# Minibinder mutations at the interface with a bacterial CYTH domain

The target was a bacterial CYTH domain-containing protein.

Target sequence: MSLEIERKFLVRNDDWRREADGGTTILQGYICTSDGRAVRVRQAGERGTICIKISPDETRAGVSVREEYQYEIPPEDCRSLLQSACRGRIIRKVRYRVPRGDLVWEIDVFAGDNAGLVIAEVELDAADREIELPDWVGKEVTSDPRYLNVNLAVRPYRDW

Starting binder sequence: QDLLEVFKLLIKILSRQKSEEAYEFAKKLYEFFAEEIDDDDEKEEFKEAIKEMEEEYKEFMKRR

Predicted complex (target, then binder):
Amino acid sequence: MSLEIERKFLVRNDDWRREADGGTTILQGYICTSDGRAVRVRQAGERGTICIKISPDETRAGVSVREEYQYEIPPEDCRSLLQSACRGRIIRKVRYRVPRGDLVWEIDVFAGDNAGLVIAEVELDAADREIELPDWVGKEVTSDPRYLNVNLAVRPYRDW
Amino acid sequence: QDLLEVFKLLIKILSRQKSEEAYEFAKKLYEFFAEEIDDDDEKEEFKEAIKEMEEEYKEFMKRR
């Protein structure tokens, strides 16, 4: 089990691209969801994982906190699950990483039904960690559940 | 939507890993899925699938 502590933001411009890596294609699907908990499968590049989100996303002191378990599976099994076990609840995005000191920003550029959406996330080592926001960071959306990937898979950005 | 069929598929994938970590993860999946099932007979089928994996894992370890 691991604890995920993060903050989420929109971006105000594309300046983050100058510092970003080459990006990783992510295809993820939701096998089962209940009360903010979920079983999810994700292919990120050539790595497949199953993830269990065992608690709802909770916002405390301006950060999102979730408990989860993960297990790596062969990518061919991951692709089979994405095709047959998610019932169209699929997220497609490219994740870029931008290092800033000891923090790494992850910028998700969504595709498909969520095209046009760009979300910047930063994982923190403590809920009370103060951070300096890069100039390209826009509005914070940490506590807006519409931006949760599980919710975007069901009510995509195009339908807002 | 056949949650039991999906669960059996997940267990099959995890069982091929032949590892204690995969078995422990499968037990977490069972805990999740058991809360989603309201039929006692169906819950028993989920229990049987995880027990079969446990038995397969224990048998694998005996041969090492």
């Amino acid at each position: 089990m691991s604890l995920e502590i993060e903050r989420k933001f929109l971006v105000r411009n594309d300046d983050w691209r100058r510092e970003a890596d080459g990006g990783t294609t992510i295809l993820q699907g939701y096998i089962c969801t209940s009360d903010g908990r979920a079983v999810r499968v994700r292919q990120a590049g050539e790595r497949g994982t199953i993830c269990i989100k065992i608690s709802p996303d909770e916002t405390r002191a301006g950060v999102s906190v979730r408990e989860e378990y993960q297990y790596e599976i062969p990518p061919e099994d991951c692709r089979s699950l994405l095709q047959s076990a998610c019932r169209g609840r699929i997220i497609r995005k490219v994740r870029y990483r931008v290092p800033r000191g000891d923090l790494v920003w992850e910028i998700d550029v969504f595709a498909g039904d969520n095209a046009g959406l760009v979300i910047a996330e930063v994982e923190l080592d403590a809920a009370d960690r103060e951070i300096e926001l890069p100039d390209w960071v826009g509005k914070e959306v940490t506590s807006d559940p519409r931006y949760l990937n599980v919710n975007l898979a069901v009510r995509p950005y195009r339908d807002w | 939507q056949d949650l039991l069929e999906v669960f059996k598929l997940l267990i099959k994938i995890l069982s091929r890993q032949k590892s204690e970590e995969a078995y422990e993860f499968a037990k977490k999946l069972y805990e999740f899925f058991a809360e989603e099932i309201d039929d006692d007979d169906e819950k028993e089928e989920f229990k049987e699938a995880i027990k079969e994996m446990e038995e397969e894992y224990k048998e694998f370890m005996k041969r090492r």

All structures and effects on binding were computed, and none was tested by experiment.

## Contacts along both binder helices

The first mutant was R16H/F33W. In binder helix 1, R16 formed a salt bridge with target D77, while F33 in helix 2 only grazed target I31, C32 and V39. Relative to the parent sequence, the pair greatly weakened the predicted association. W33 rested against target I31 and C32, but H16 had no stable partner. Losing the salt bridge and accommodating a larger ring could each have contributed.

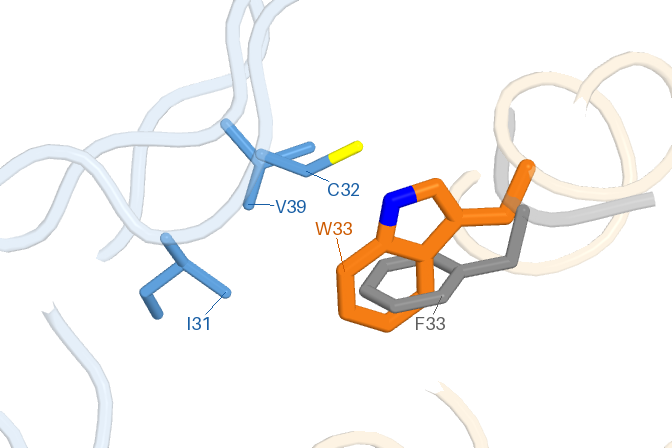
F33W beside target I31, C32 and V39, with the old side chain in gray, the new one in orange and target residues in blue. These views use one predicted model apiece and draw its polar contacts as dashes; only those that persist from model to model count as bonds in the text.

Q1M/F25M changed the binder's first residue, which lay against target R87, and a helix 2 ring that covered target I50, I52, Y69, Q70 and Y71. The computed comparison with the parent sequence came out about even. M1 only brushed the target, and M25 kept the ring's partners, suggesting that a flexible hydrophobic side chain could cover the same strands.

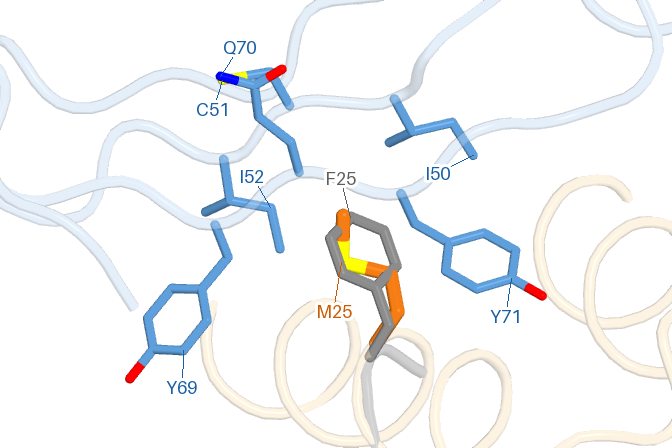
F25M among target I50, I52, Y69 and Y71.

L29W/E36T altered helix 2, where L29 touched target V39 and I52, and E36 made a hydrogen bond to target S34 and a salt bridge with target R37. With these mutations in place, predicted binding fell sharply. W29 additionally reached target I31, but T36 lost both polar interactions. Threonine, short and uncharged, was probably a poor substitute, and tryptophan may also have crowded the interface.

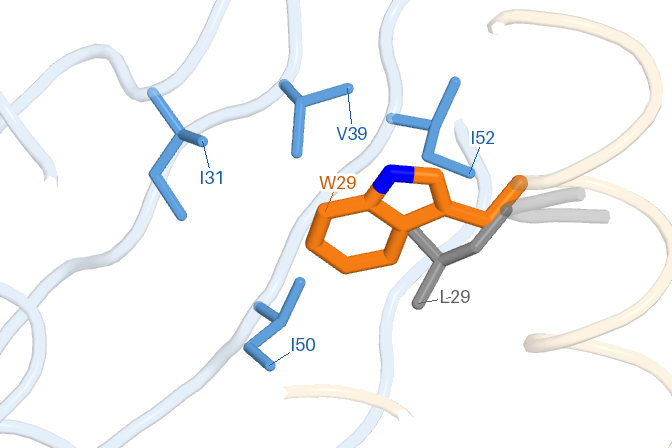
L29W near target I31, V39, I50 and I52.

Q1M/F32I replaced the glutamine beside target R87 and a helix 2 phenylalanine that contacted target C32, R37, A38 and V39. This mutant was predicted to rank above the parent sequence as a binder, and both mutations were carried forward. M1 met target S84 and made a backbone hydrogen bond to target R87. I32 touched target I54 and R37, with a backbone hydrogen bond to the latter, and helix 1 gained contacts with target I31 and C32. The binder may have settled more closely, though neither mutation was tested alone.

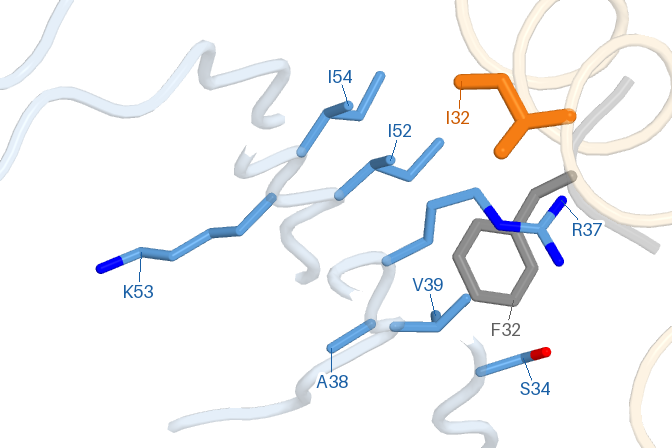
F32I with target R37, A38, V39 and I54.

## Around target Y69, Y71 and C32

In the new parent sequence, E21P/K28L changed helix 2 residues that leaned on target Y71 (binder E21) and on target I52 and Y69 (binder K28). The upshot was about the same predicted binding. Both replacements kept those contacts, which suggested that neither position depended much on its charge.

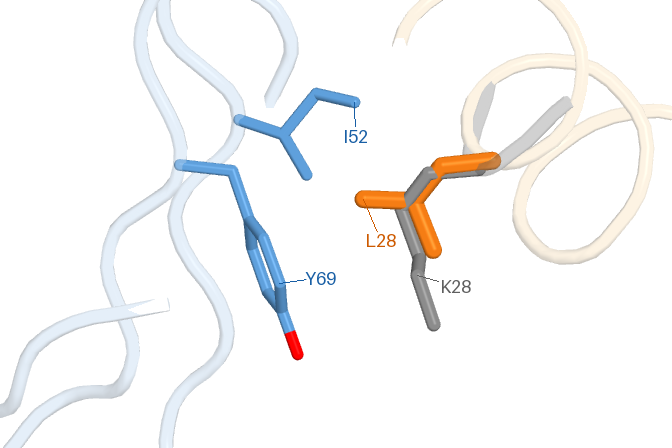
K28L next to target I52 and Y69.

F25M/E35L combined a mutation of the ring spanning target I50 to I52 and Y69 to Y71 with one at binder E35, which had no persistent contact in this parent sequence. The pair weakened the modeled association. L35 touched target R37, M25 lost target I50 and C51, and binder I32 lost its backbone hydrogen bond. Since F25M had been tolerated earlier, E35L or the combination was the likelier cause.

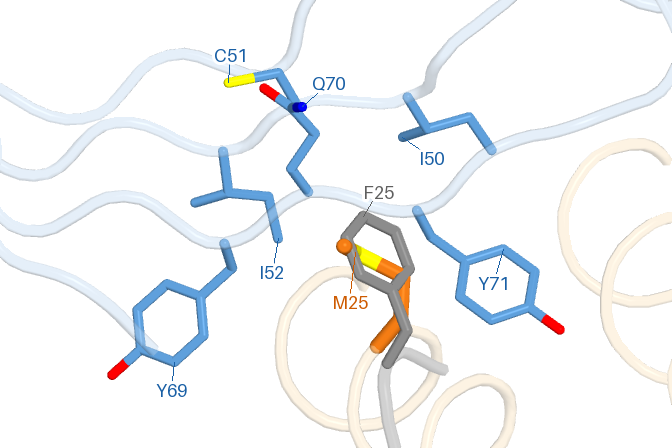
F25M with target I50, C51, I52 and Y69 to Y71.

L3T/L14Q exchanged two helix 1 leucines, L3 against target C32 and L14 against target Y71. Compared with the parent sequence, the prediction was far worse. Neither new residue held a contact, and binder V6, I13 and F25 lost target A85, I73 and Y69, respectively. The polar replacements probably removed hydrophobic packing that helped to seat the whole binder.

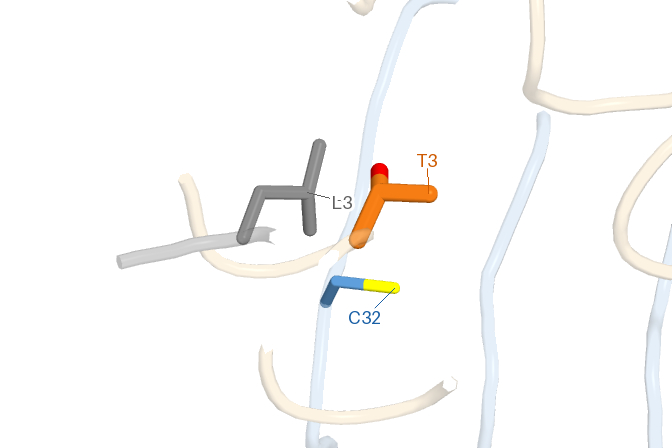
L3T near target C32, with the old binder laid onto the new pose.

L9M/F25M paired a mutation at helix 1 residue L9, which touched target L81, with replacement of the F25 ring on the target strands. With both in place, predicted binding stayed about level. M9 added target S80, while M25 let go of target Q70 but retained target I50. The main hydrophobic contacts apparently survived.

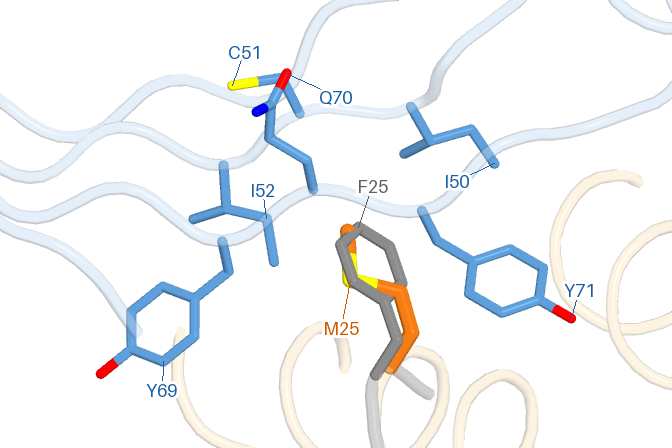
F25M facing target I50, C51, I52, Y69, Q70 and Y71.

I32D/F33I changed neighbors in helix 2. Binder I32 contacted target R37 and I54, and F33 by now lay across target C32, R37, A38, V39 and I52. The mutant was predicted to rank far below the parent sequence. It could not be placed reliably on the target, so its contacts offered no explanation. Removing the ring while adding an adjacent charge may have disrupted this patch.

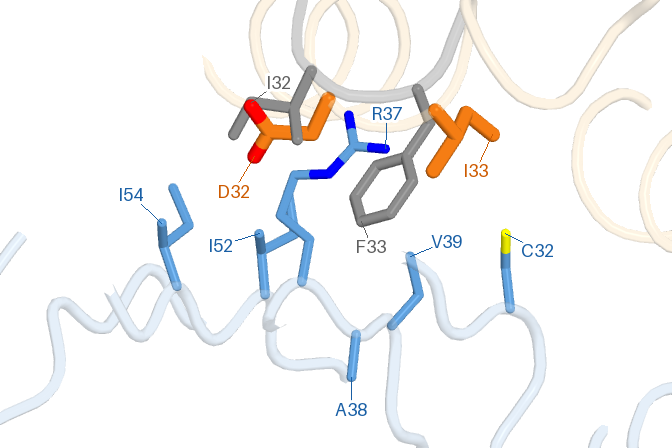
I32D/F33I laid onto the earlier design's pose, near target C32, R37, V39 and I54.

L3V/F33W altered the leucine on target C32 and the same broadly engaged phenylalanine. In short, this mutant was expected to bind much worse. V3 made no lasting contact, W33 touched only target I31 and C32, and binder I32 lost its backbone hydrogen bond. Valine may have been too short, and tryptophan too large for the space phenylalanine had occupied.

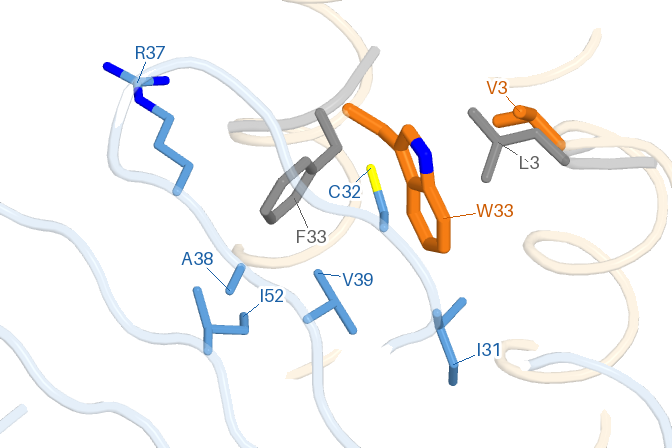
F33W and L3V with target I31, C32, R37, V39 and I52.

V6I/E21P changed a helix 1 valine touching target I31 and A85, along with the glutamate on target Y71. Relative to the parent sequence, the predicted association was essentially unaltered. I6 and P21 kept the same partners, so isoleucine's extra carbon seemed to fit without adding anything useful.

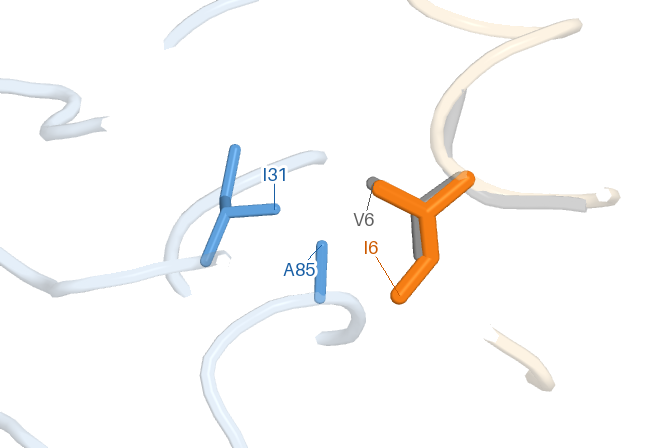
V6I beside target I31 and A85.

R16Y/A22V replaced the arginine paired with target D77 and a helix 2 alanine against target Y71. The computed result was far worse than for the parent sequence. Y16 found no stable partner, and although V22 still touched target Y71, binder S19 lost its hydrogen bond to that tyrosine. The missing salt bridge was a plausible cause, as with R16H, but valine's bulk may also have mattered.

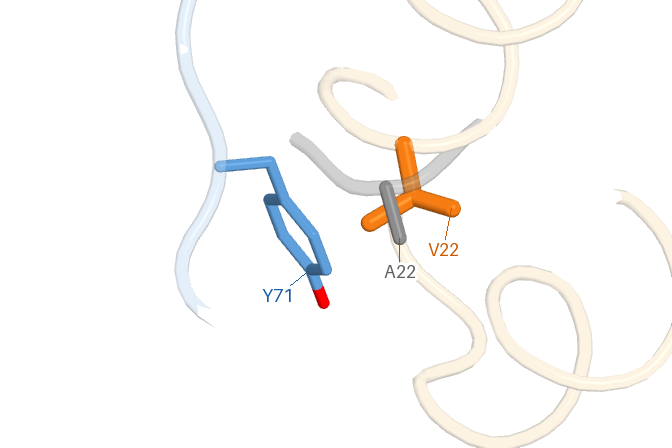
A22V next to target Y71.

## The target's helical patch and the interface rim

L9M/L10M changed adjacent helix 1 leucines. Both touched target L81, and L10 also reached target I31 and I50. With the methionines in place, predicted binding rose, and this mutant became the parent sequence. M9 added target S80 and M10 kept the leucine's partners, while some contacts elsewhere disappeared. The contacts did not clearly explain the gain, though flexible side chains may have fitted the surface better. L9M had brought no gain alongside F25M, but that did not isolate the effect of L10M.

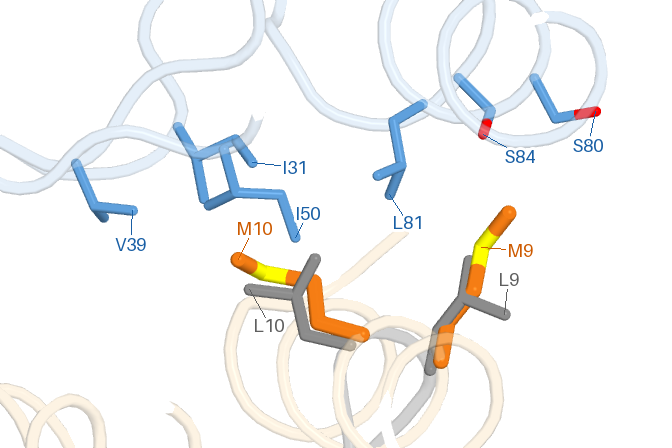
L10M and L9M among target I31, I50, S80 and L81.

V6I/E21P was then tried in this background, where V6 still touched target I31 and A85, and E21 target Y71. The mutant was predicted to rank alongside the parent sequence. Both positions kept their partners. Added contacts elsewhere, including binder M10 with target V39, were apparently too minor to matter.

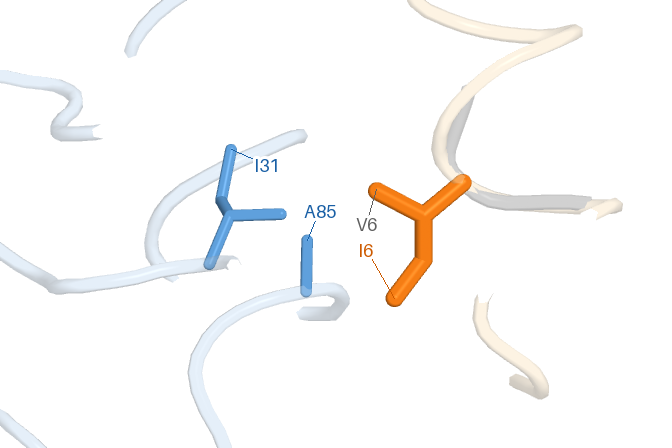
V6I with target I31 and A85.

E21P/E35L replaced the glutamate on target Y71 and another that, in this parent sequence, formed a salt bridge with target R37. The upshot was worse predicted binding. P21 only skimmed target Y71, and L35 touched target R37 without pairing with its charge. E35L was the likelier cause, since E21P had been tolerated. A negative charge near this arginine might help even without a steady bridge, which would also fit F25M/E35L.

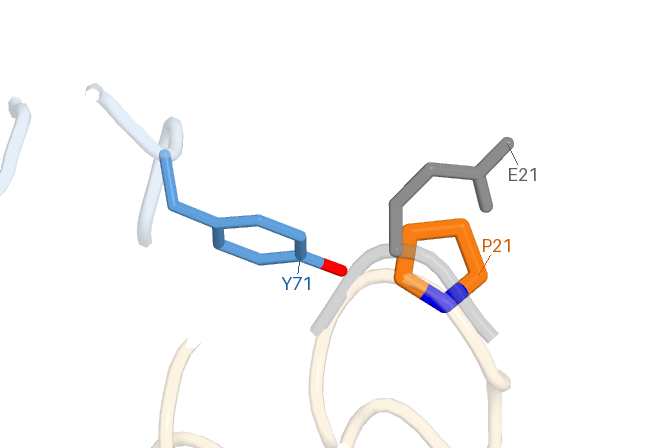
E21P beside target Y71.

E21P/K28L returned to binder residues that now rested on target Y71 and Y69, respectively. Relative to the parent sequence, the pair left the modeled association about the same. P21 again made only glancing contact, while L28 kept target Y69 and added target I52. Both positions seemed permissive, although small opposing effects could have canceled.

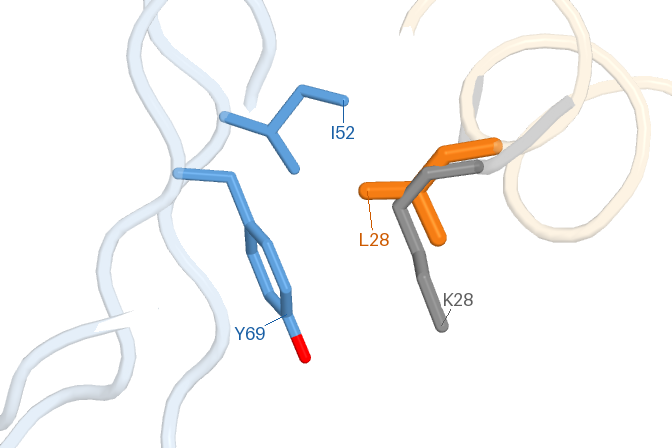
K28L facing target I52 and Y69.

## The target strands and their surroundings

M9F/I32D changed the methionine on target S80 and L81 and the isoleucine on target R37, I52 and I54. The prediction was roughly equivalent to that for the parent sequence. F9 kept the methionine's partners, and D32 lost the packing but retained the backbone hydrogen bond to target R37. New contacts from binder F7, M10 and L14 may have compensated. Aspartate was thus tolerable here, pointing to F33I or the combination in the earlier I32D/F33I result, although the backgrounds differed.

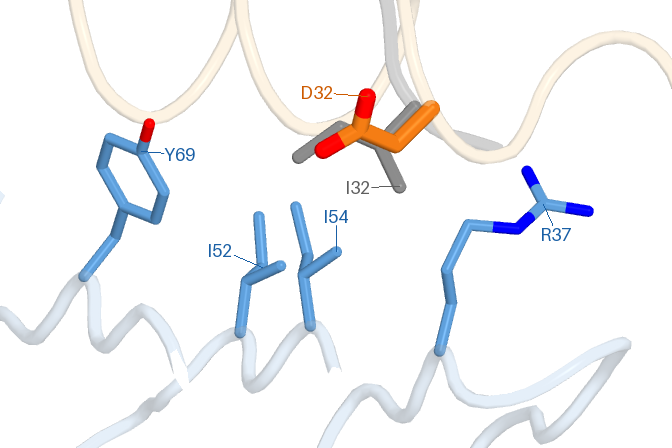
I32D near target R37, I52, I54 and Y69.

L3D/F25M replaced the leucine on target C32 and the ring over target I50, I52 and Y69 to Y71. This mutant was predicted to rank below the parent sequence. D3 formed a salt bridge with target R87, but M25 lost target I50, and binder I32 parted from target R37 and I54. The new charge pair apparently did not repay the lost packing. Across the F25M mutants, predicted binding held when M25 still reached target I50 and fell when it did not.

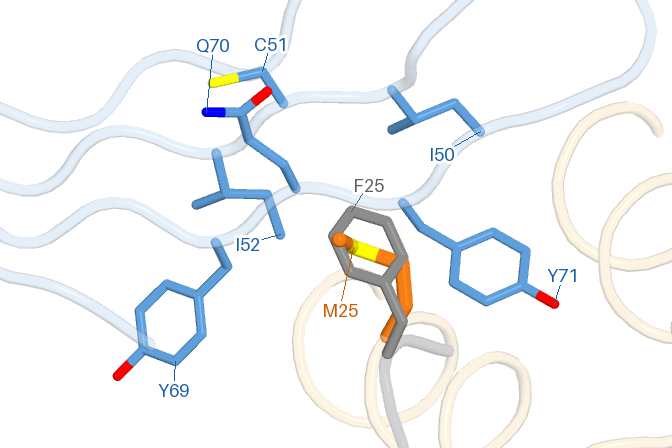
F25M beside target I50, I52, Y69 and Y71.

I13M/F25I altered that ring together with a helix 1 isoleucine that contacted target I73, D77 and L81. Put simply, predicted binding was much worse. M13 lost target I73, I25 retained only target Y71, and binder L3 and V6 lost target C32 and I31, respectively. A short, branched isoleucine probably could not span the strands as phenylalanine had, though I13M may have shared the blame.

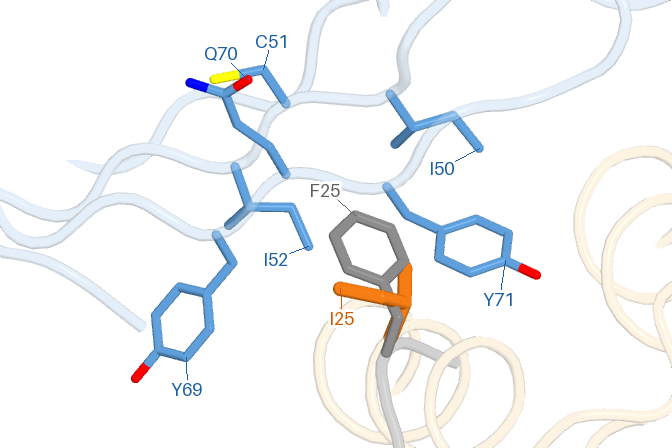
F25I among target I50, I52, Y69, Q70 and Y71.

## The whole interface

The best design overall carried Q1M/L9M/L10M/F32I. It was predicted to bind better than the starting sequence, and its interface was modeled with confidence.

Final binder sequence: MDLLEVFKMMIKILSRQKSEEAYEFAKKLYEIFAEEIDDDDEKEEFKEAIKEMEEEYKEFMKRR

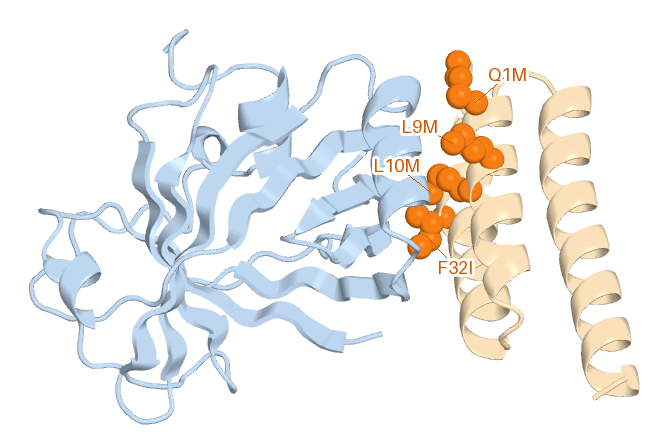
The final complex, with the target in pale blue, the binder in pale orange and the Q1M/L9M/L10M/F32I side chains as orange spheres.

Because mutations came in pairs, preferences at single positions remained inferences. The predictions favored a hydrophobic face on binder helix 1, made of L3, V6, M9, M10, I13 and L14, against target I31, C32, Y71 and the helix around L81. On helix 2 they favored F25, L29 and F33 across the target strands, with a small A22 beside target Y71. Binder M1 and I32 were favored as a pair, each with a backbone hydrogen bond to a target arginine.

Around this core, the predictions favored complementary polar groups: binder R16 for target D77, binder S19 for target Y71, and binder E35 and E36 for target R37. Binder positions 6, 9, 21 and 28 accepted other side chains, as did position 32 in some combinations, and methionine sometimes served at 25. The changes to avoid, as far as the predictions showed, were removing the charges at 16, 35 or 36, shortening L3, making L3 or L14 polar, enlarging A22 or L29, combining I13M with F25I, and replacing F33 with tryptophan or isoleucine.